# A minibinder against a Fe-S metabolism associated domain

A tyrosine stands out from a helix of the target, one turn along from a tryptophan and a glutamine, with a histidine and a short loop nearby. This site belongs to a Fe-S metabolism associated domain-containing protein from Gammaproteobacteria, and the binder facing it is a helical miniprotein of 75 residues.

Target sequence: MIYDDLSTVSLAQLLATDNWQSKYRLITDWGRLIAPKPDLRQPMYVIKGCEASAWMAHDYSEGRHRFAFDSDSRVIKGLAALLLVHIDDKTDGELAQLNLAGLLREAGLEKHMTPSRNNGFRAMAIRACELAGVEAGLN

Starting binder: MSFEEKLNEMLDEGAPLEEFADVAVLYYAEGYRRGEYETIEELLVDGVDYVKFFMSGVDEKIERKIKEELRRLAQ

The two are predicted to dock like this:
């Protein structure tokens, strides 16, 4: 499984932007960090609830969770990058302390995205939690 | 006023889908002409994604119209 280097992604960068276009550009720039993964494009990895095609795989090794992601959409990749930087290479304990609903609210994306895009972002988070066996808390 | 400034203003004012899309295609086509994309297909995907991110009501007919306008403006 090929994993991406998302170390340059941060919520702080997003919060530092002050308009809709700057936020969108940052997200799409993050999307360029997620490399194409043709082997991931199989029915078993499909994320339901995303309008754009999206695939996610998970591995658990040496007490840490790893996630791989692909999509045809650069903006969906960017949203995935924001999610993944908070959940990838984490222990069960670290994931249990994570507040994904809070992440979505703090990012302010719910105000800037249509319900369809917001639901896709939530679907990615729910799928990641399902794969890792943790509660998402996304209501 | 730049396209970005206009688009921000339109979002703040609650502009209708068709008006927003018309400006968005101009914005994305300008990016293509400046060399921001390797292929027209990348432009089409990104342009549609942009409008869908901010606006509801983008069905297949409207998506097709956005792509047609982007192709026309990118030439």
């Amino acid at each position: 499984m090929i994993y991406d280097d998302l170390s340059t992604v941060s919520l702080a960068q997003l919060l530092a932007t002050d308009n809709w276009q700057s936020k969108y550009r940052l997200i799409t720039d993050w999307g360029r960090l997620i490399a194409p993964k043709p082997d991931l494009r199989q029915p078993m990895y499909v994320i339901k609830g995303c309008e754009a095609s999206a695939w996610m795989a998970h591995d658990y090794s040496e007490g840490r969770h790893r996630f791989a992601f692909d999509s045809d959409s650069r903006v969906i990749k960017g949203l995935a990058a924001l999610l993944l930087v908070h959940i990838d290479d984490k222990t069960d304990g670290e994931l249990a302390q994570l507040n994904l609903a809070g992440l979505l609210r703090e990012a302010g994306l719910e105000k800037h995205m249509t319900p369809s895009r917001n639901n896709g972002f939530r679907a990615m988070a729910i799928r990641a939690c399902e794969l890792a066996g943790v509660e998402a808390g996304l209501n | 006023m730049s396209f970005e400034e206009k688009l921000n203003e339109m979002l703040d004012e609650g502009a209708p889908l068709e008006e927003f899309a018309d400006v968005a295609v101009l914005y994305y086509a300008e990016g293509y002409r400046r060399g921001e994309y390797e292929t027209i297909e990348e432009l089409l995907v990104d342009g549609v994604d942009y409008v869908k991110f901010f606006m509801s009501g983008v069905d297949e007919k409207i998506e097709r119209k956005i792509k047609e306008e982007l192709r026309r403006l990118a030439q």

Every effect reported here rests on a computed assessment of a predicted structure, with nothing measured. A script picks the swaps, always in the binder, and each variant is built on and compared with the incumbent, the best design so far.

At the start, the binder's first helix meets target Trp20, Gln21 and Arg25. Its third helix lies across target Tyr24 and Val75 and reaches the target loop at Thr114.

## The third helix and the loop beyond it

The first variant changes phenylalanine 53 to valine, methionine 55 to tyrosine and serine 56 to asparagine. Phe53 nestles among target Tyr24, Val75, His112 and Met113 and hydrogen-bonds, backbone to backbone, with target Thr114. The other two only graze the target loop. Predicted binding is much weaker, with no reliable placement of the binder. Losing the ring is a likely cause, though the swaps are not separated here.

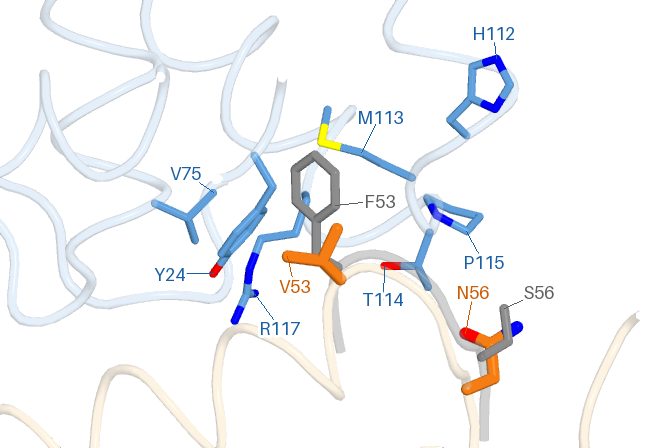
Phenylalanine 53 to valine and serine 56 to asparagine, with old side chains gray, new ones orange, and target residues including Tyr24, Val75 and Thr114 blue. In every panel, a dashed line is a polar contact in that particular model; only those that persist from model to model count as bonds in the text.

Next is tyrosine 50 to asparagine. Tyr50 rests against target Gln21 and Tyr24, hydrogen-bonding to the former and, through its backbone, to the latter. The variant comes out behind in the prediction. Asn50 keeps those bonds but no longer packs against Gln21. That lost surface may outweigh new contacts elsewhere, such as binder Tyr27 bonding to target Arg25.

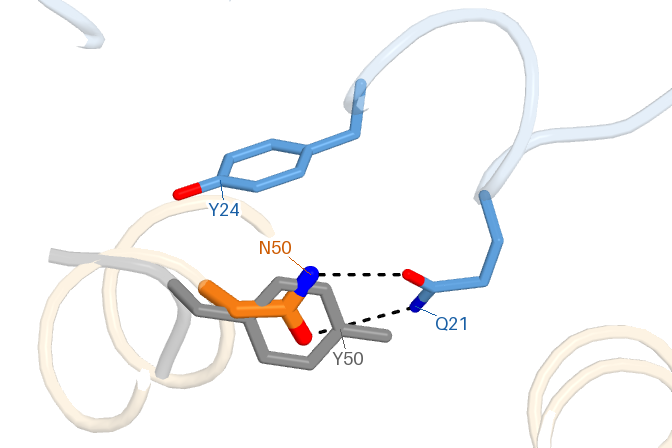
Tyrosine 50 to asparagine, beside target Gln21 and Tyr24.

Phenylalanine 53 to asparagine alters only the ring lodged between target Tyr24, Val75, His112 and Met113. This variant falls far behind in the prediction, and its bound position is uncertain. A small polar amide probably cannot fill such a largely nonpolar hollow.

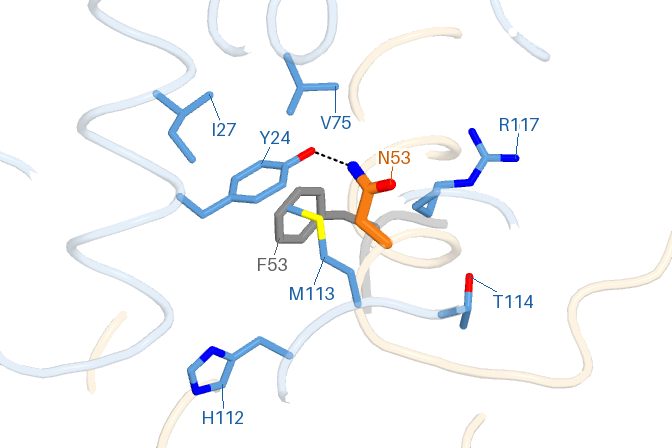
Phenylalanine 53 to asparagine, among target Tyr24, Val75, His112 and Met113.

## Around target Trp20 and Gln21

Leucine 7 to valine shortens a first-helix side chain that just brushes target Gln21. Predicted binding is essentially unchanged, and the starting design remains the incumbent. Val7 brushes the same residue, which suggests that little depends on this contact here.

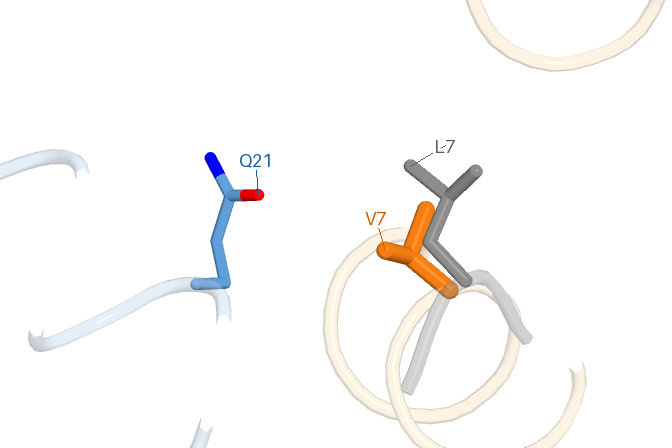
Leucine 7 to valine, near target Gln21.

Tyrosine 50 to leucine puts a branched hydrocarbon in place of the ring that lies against target Tyr24 and bonds to target Gln21. Predicted binding is far weaker, and no dependable complex emerges. Leucine offers neither an aromatic face nor a polar tip, which may be why it fares worse than asparagine.

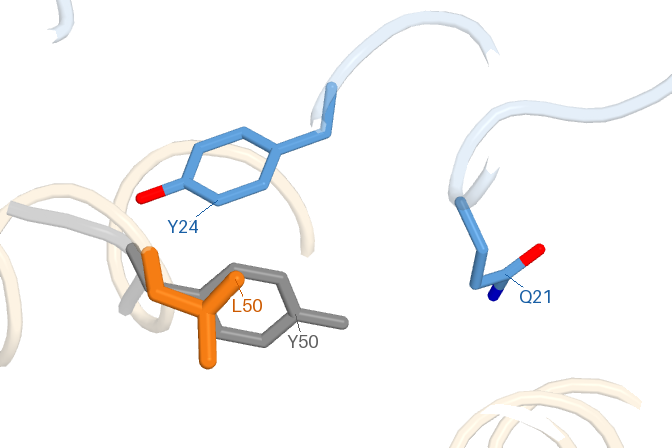
Tyrosine 50 to leucine, with target Gln21 and Tyr24.

Asparagine 8 to aspartate comes with methionine 55 to glutamine. Asn8 leans on target Gln21 and bonds to the backbone of target Trp20 and Gln21, while Met55 skims target Thr114. The pair comes out ahead in the prediction and becomes the incumbent. Asp8 keeps the old contacts and adds a bond to the Gln21 side chain, and Gln55 stays peripheral. A negative charge plausibly suits the exposed backbone amides at the start of the target helix, although either swap could contribute.

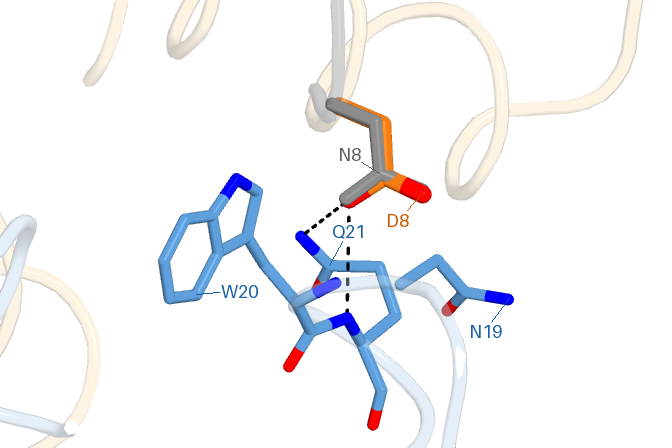
Asparagine 8 to aspartate, next to target Asn19, Trp20 and Gln21.

## The face over target Tyr24

Phenylalanine 54 to threonine replaces a third-helix ring that, in this incumbent, contacts target Trp20, Tyr24 and His112. Predicted binding is much weaker. Thr54 hardly reaches the target, and binder Asp8 and Lys52 lose hydrogen bonds to it. Binder Phe53 picks up contact with Trp20, but apparently cannot make up for the missing aromatic bulk.

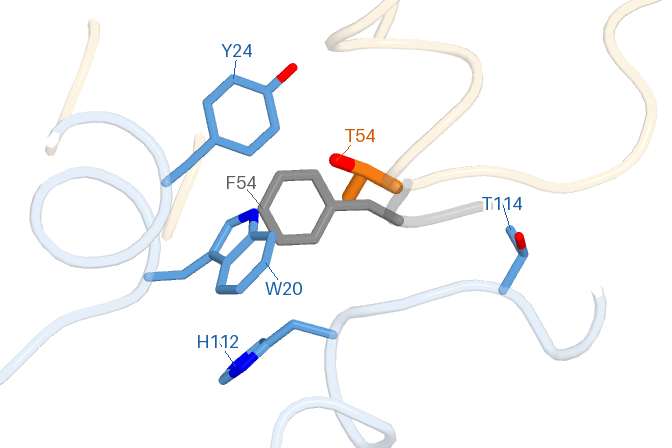
Phenylalanine 54 to threonine, among target Trp20, Tyr24, His112 and Thr114.

Tyrosine 50 to phenylalanine removes only the hydroxyl from the side chain that bonds to target Gln21. The variant lands far behind in the prediction. Phe50 still meets target Tyr24, but its Gln21 contacts vanish, binder Asp8 loses its hold on that side chain, and binder Glu4 loses its salt bridge to target Arg25. Together with the leucine result, this suggests that position 50 needs a polar group for Gln21.

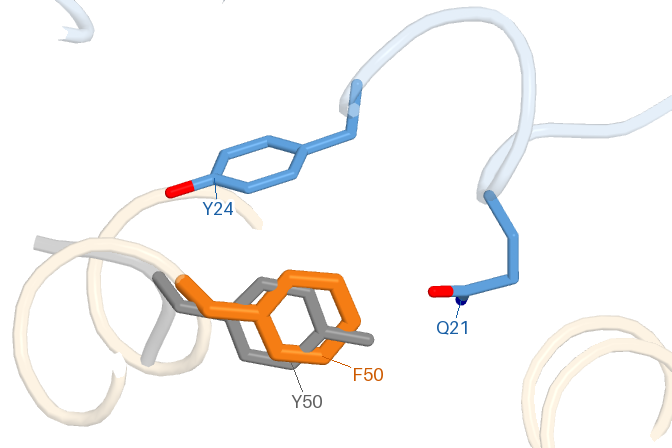
Tyrosine 50 to phenylalanine, facing target Gln21 and Tyr24.

Another variant combines aspartate 22 to tyrosine, alanine 29 to leucine and tyrosine 50 to asparagine. The first two sit in the second helix without lasting target contact, whereas Tyr50 engages target Gln21 and Tyr24. Predicted binding is far weaker. Asn50 retains the hydrogen bonds, but binder Asp8 lets go of the Gln21 side chain and binder Asp49 of target Ser73. The second-helix swaps might disturb the binder's own packing, but their share is unknown.

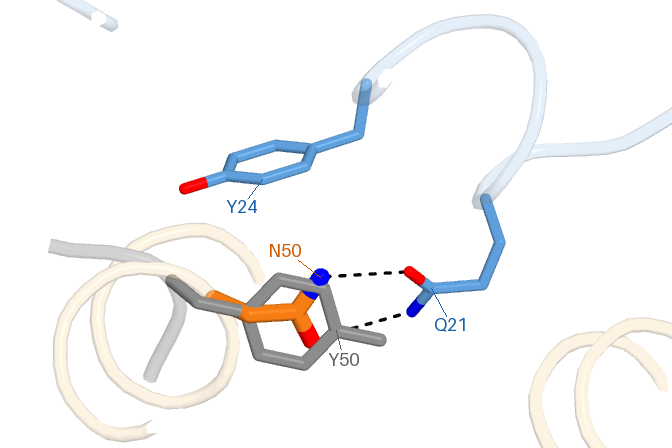
Tyrosine 50 to asparagine, shown with target Gln21 and Tyr24.

Tyrosine 50 to asparagine is then joined by glutamine 55 to phenylalanine and serine 56 to glutamate. Tyr50 holds target Gln21 and Tyr24, both loop residues skim target Thr114, and Ser56 also skims target Pro115. The combination comes out far behind in the prediction. Glu56 settles against that loop and bonds to target Ser116, Phe55 finds little to touch, and binder Asp8 loses its bond to the Gln21 backbone. These mixed changes do not readily explain so large a drop.

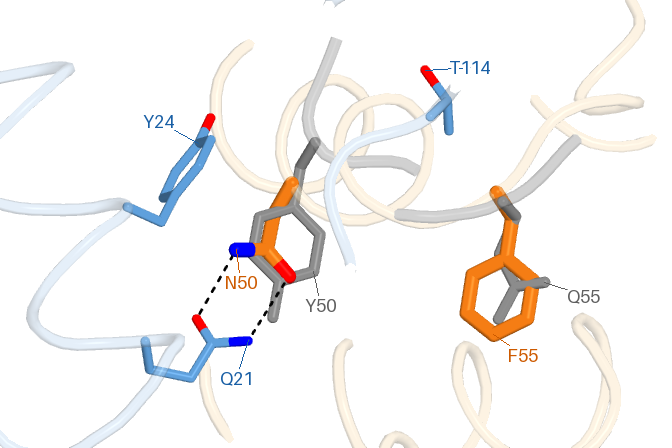
Tyrosine 50 to asparagine and glutamine 55 to phenylalanine, with target Gln21, Tyr24 and Thr114.

## The flanks at target Trp20 and Val75

Aspartate 8 to glycine is paired with leucine 11 to methionine. Asp8 bonds to the start of the target helix, and Leu11 lies against target Trp20. Predicted binding is weaker. Both new residues make only glancing contact, although binder Lys52 gains a salt bridge to target Glu51. Lost bonds, looser packing and glycine's tendency to destabilize helices could all play a part.

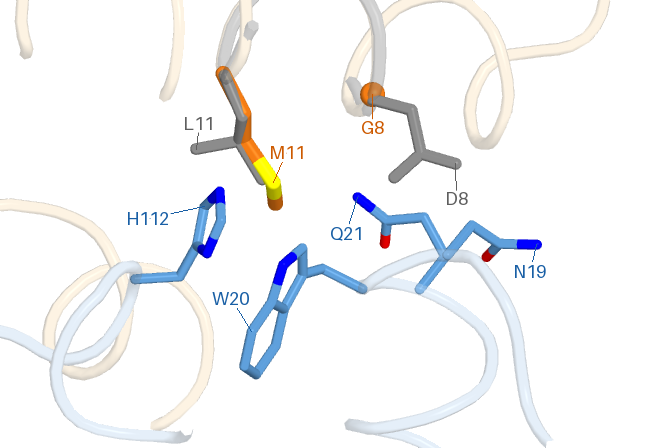
Aspartate 8 to glycine and leucine 11 to methionine, near target Trp20, Gln21 and His112.

Aspartate 49 to isoleucine changes a third-helix residue that bonds to Ser73, touches Val75 and forms a salt bridge with Arg117, all on the target. The variant comes out behind in the prediction. Ile49 packs against target Glu51 and Val75 without those polar links, and binder Phe53 loses its contact with Val75 and its backbone bond to target Thr114. The branched side chain may nudge the helix out of position.

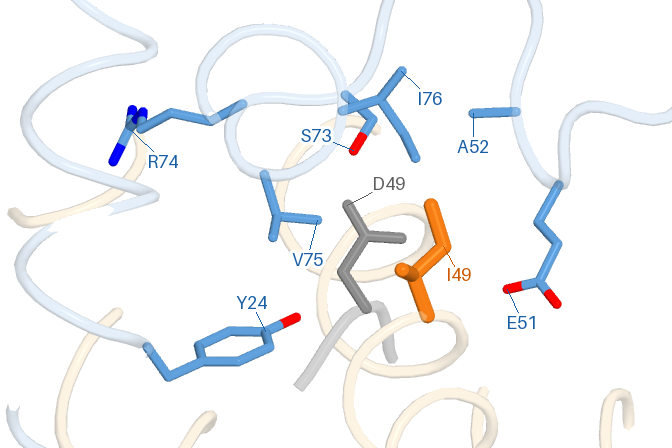
Aspartate 49 to isoleucine, beside target Glu51, Ser73 and Val75.

Aspartate 12 to phenylalanine accompanies aspartate 49 to glycine. Asp12 only grazes target His112, while Asp49 engages target Ser73, Val75 and Arg117. Predicted binding is much weaker. Phe12 finds no stable partner, and Gly49 scarcely touches the target. Stripping away the side chain at 49 probably hurts, but its cost cannot be separated from that of Phe12.

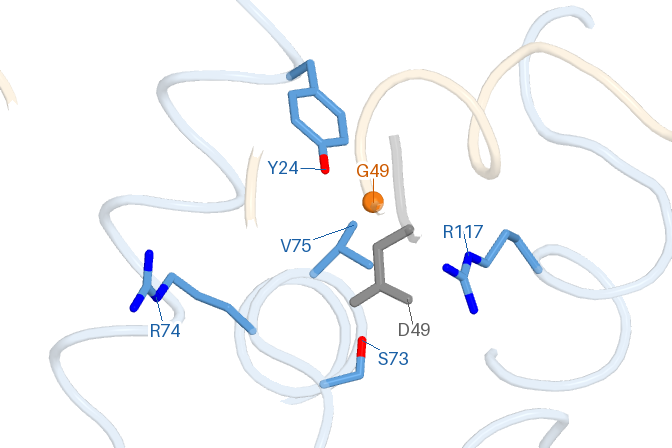
Aspartate 49 to glycine, with target Tyr24, Ser73, Val75 and Arg117.

## Along target His112 to Ser116

The next variant changes glutamate 18 to arginine, valine 45 to isoleucine and serine 56 to glutamate. Glu18 has no regular target contact, Val45 brushes target Asp72, and Ser56 brushes target Thr114 and Pro115. Predicted binding is stronger, and all three swaps enter the incumbent. Glu56 packs along Thr114 and Pro115 and bonds to the backbone and side chain of target Ser116, while binder Leu11 gains contact with target His112. Arg18 and Ile45 add no contacts, so Glu56 is the likeliest contributor, though it is never tested alone and did not rescue the earlier variant that carried it.

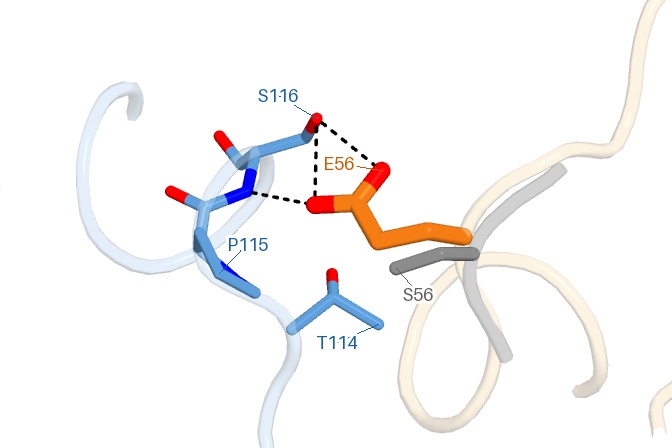
Serine 56 to glutamate, alongside target Thr114, Pro115 and Ser116.

Leucine 11 to asparagine replaces the side chain now spanning target Trp20 and His112. The variant falls behind in the prediction. Asn11 merely grazes target Gln21, and binder Phe54 also loses His112. A nonpolar group of leucine's shape seems to fit these rings better than an amide does.

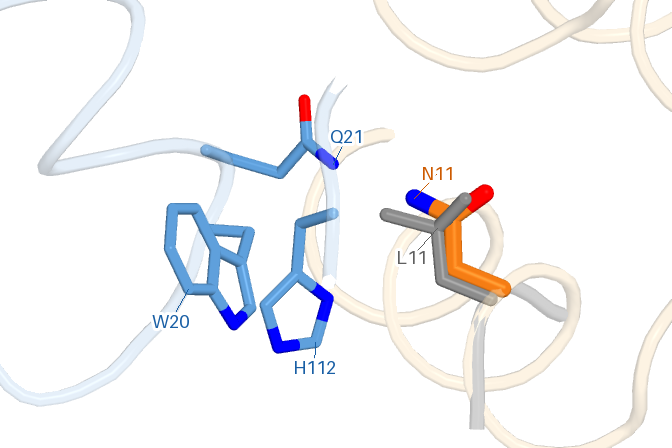
Leucine 11 to asparagine, near target Trp20, Gln21 and His112.

## The start of the target helix

Tyrosine 50 to asparagine is now made alone on the current incumbent, where Tyr50 still contacts target Gln21 and Tyr24. It comes out ahead in the prediction and is carried forward. Asn50 preserves the hydrogen bonds while its surroundings rearrange: binder Tyr27 meets Gln21, binder Asp12 bonds to target His112, and binder Glu4 trades target Arg25 for target Asn19. Binder Asp8 gives up its bonds to Gln21. The smaller residue may permit a different seating in this background, but the contacts do not establish why the earlier result reverses.

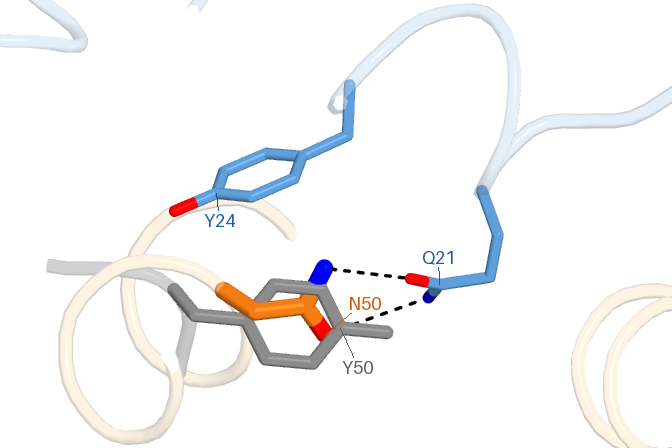
Tyrosine 50 to asparagine, next to target Gln21 and Tyr24.

Aspartate 8 to glutamate comes with tyrosine 27 to glutamine and glutamate 56 to proline. Asp8 sits against target Asn19 and Trp20, Tyr27 against target Gln21, and Glu56 along target Thr114 to Ser116. Predicted binding is far weaker. Glu8 still bonds to the target backbone, but Gln27 loses touch, Pro56 makes no bonds to Ser116, and binder Leu11 leaves target Trp20 and His112. These losses appear to outweigh salt bridges regained elsewhere, with no single swap identifiable as the cause.

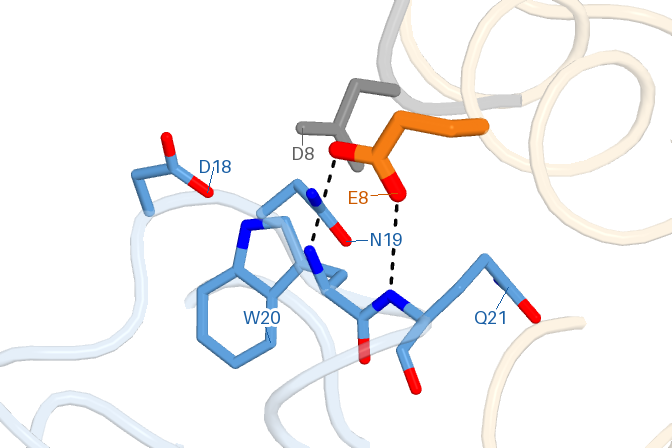
Aspartate 8 to glutamate, beside target Asp18, Asn19, Trp20 and Gln21.

## The whole interface

The best design carries asparagine 8 to aspartate, glutamate 18 to arginine, valine 45 to isoleucine, tyrosine 50 to asparagine, methionine 55 to glutamine and serine 56 to glutamate. Its predicted binding is far stronger than the starting design's, and its interface is modelled with confidence.

Final binder: MSFEEKLDEMLDEGAPLREFADVAVLYYAEGYRRGEYETIEELLIDGVDNVKFFQEGVDEKIERKIKEELRRLAQ

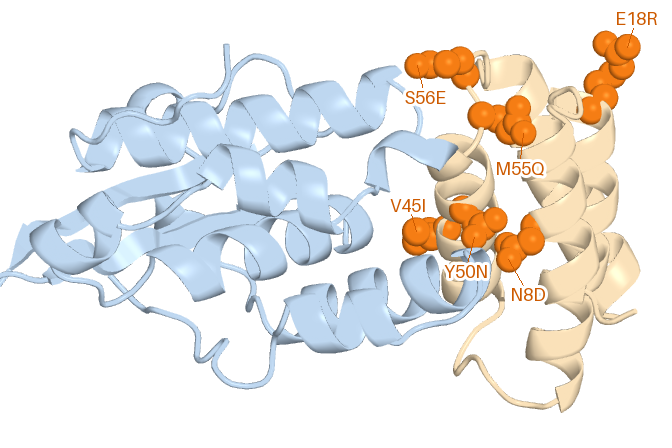
The whole final complex, with the target pale blue, the binder pale orange and side chains that differ from the start as orange spheres.

The predictions favor a nonpolar core built on large aromatic side chains at binder positions 53 and 54. Phe53 fits among target Tyr24, Ile27, Val75 and Met113, and Phe54 against target Trp20, Tyr24 and His112, with binder Leu11 covering Trp20 and His112 as well. At position 50 they favor a side chain that can hydrogen-bond to target Gln21, either tyrosine or asparagine depending on the rest of the binder.

At the edges, the favored designs carry binder Asp8 against the start of the target helix and binder Glu56 against target Ser116, though both arrive alongside other swaps. Aspartate is also preferred among the residues tried at binder position 49, even though it is not a steady contact in the final complex.

The predictions argue against small or polar residues at binder positions 53 and 54, asparagine at 11, and purely nonpolar side chains at 50. Glycine at 8 or 49 and proline at 56 are also suspect, although each is seen only in combination.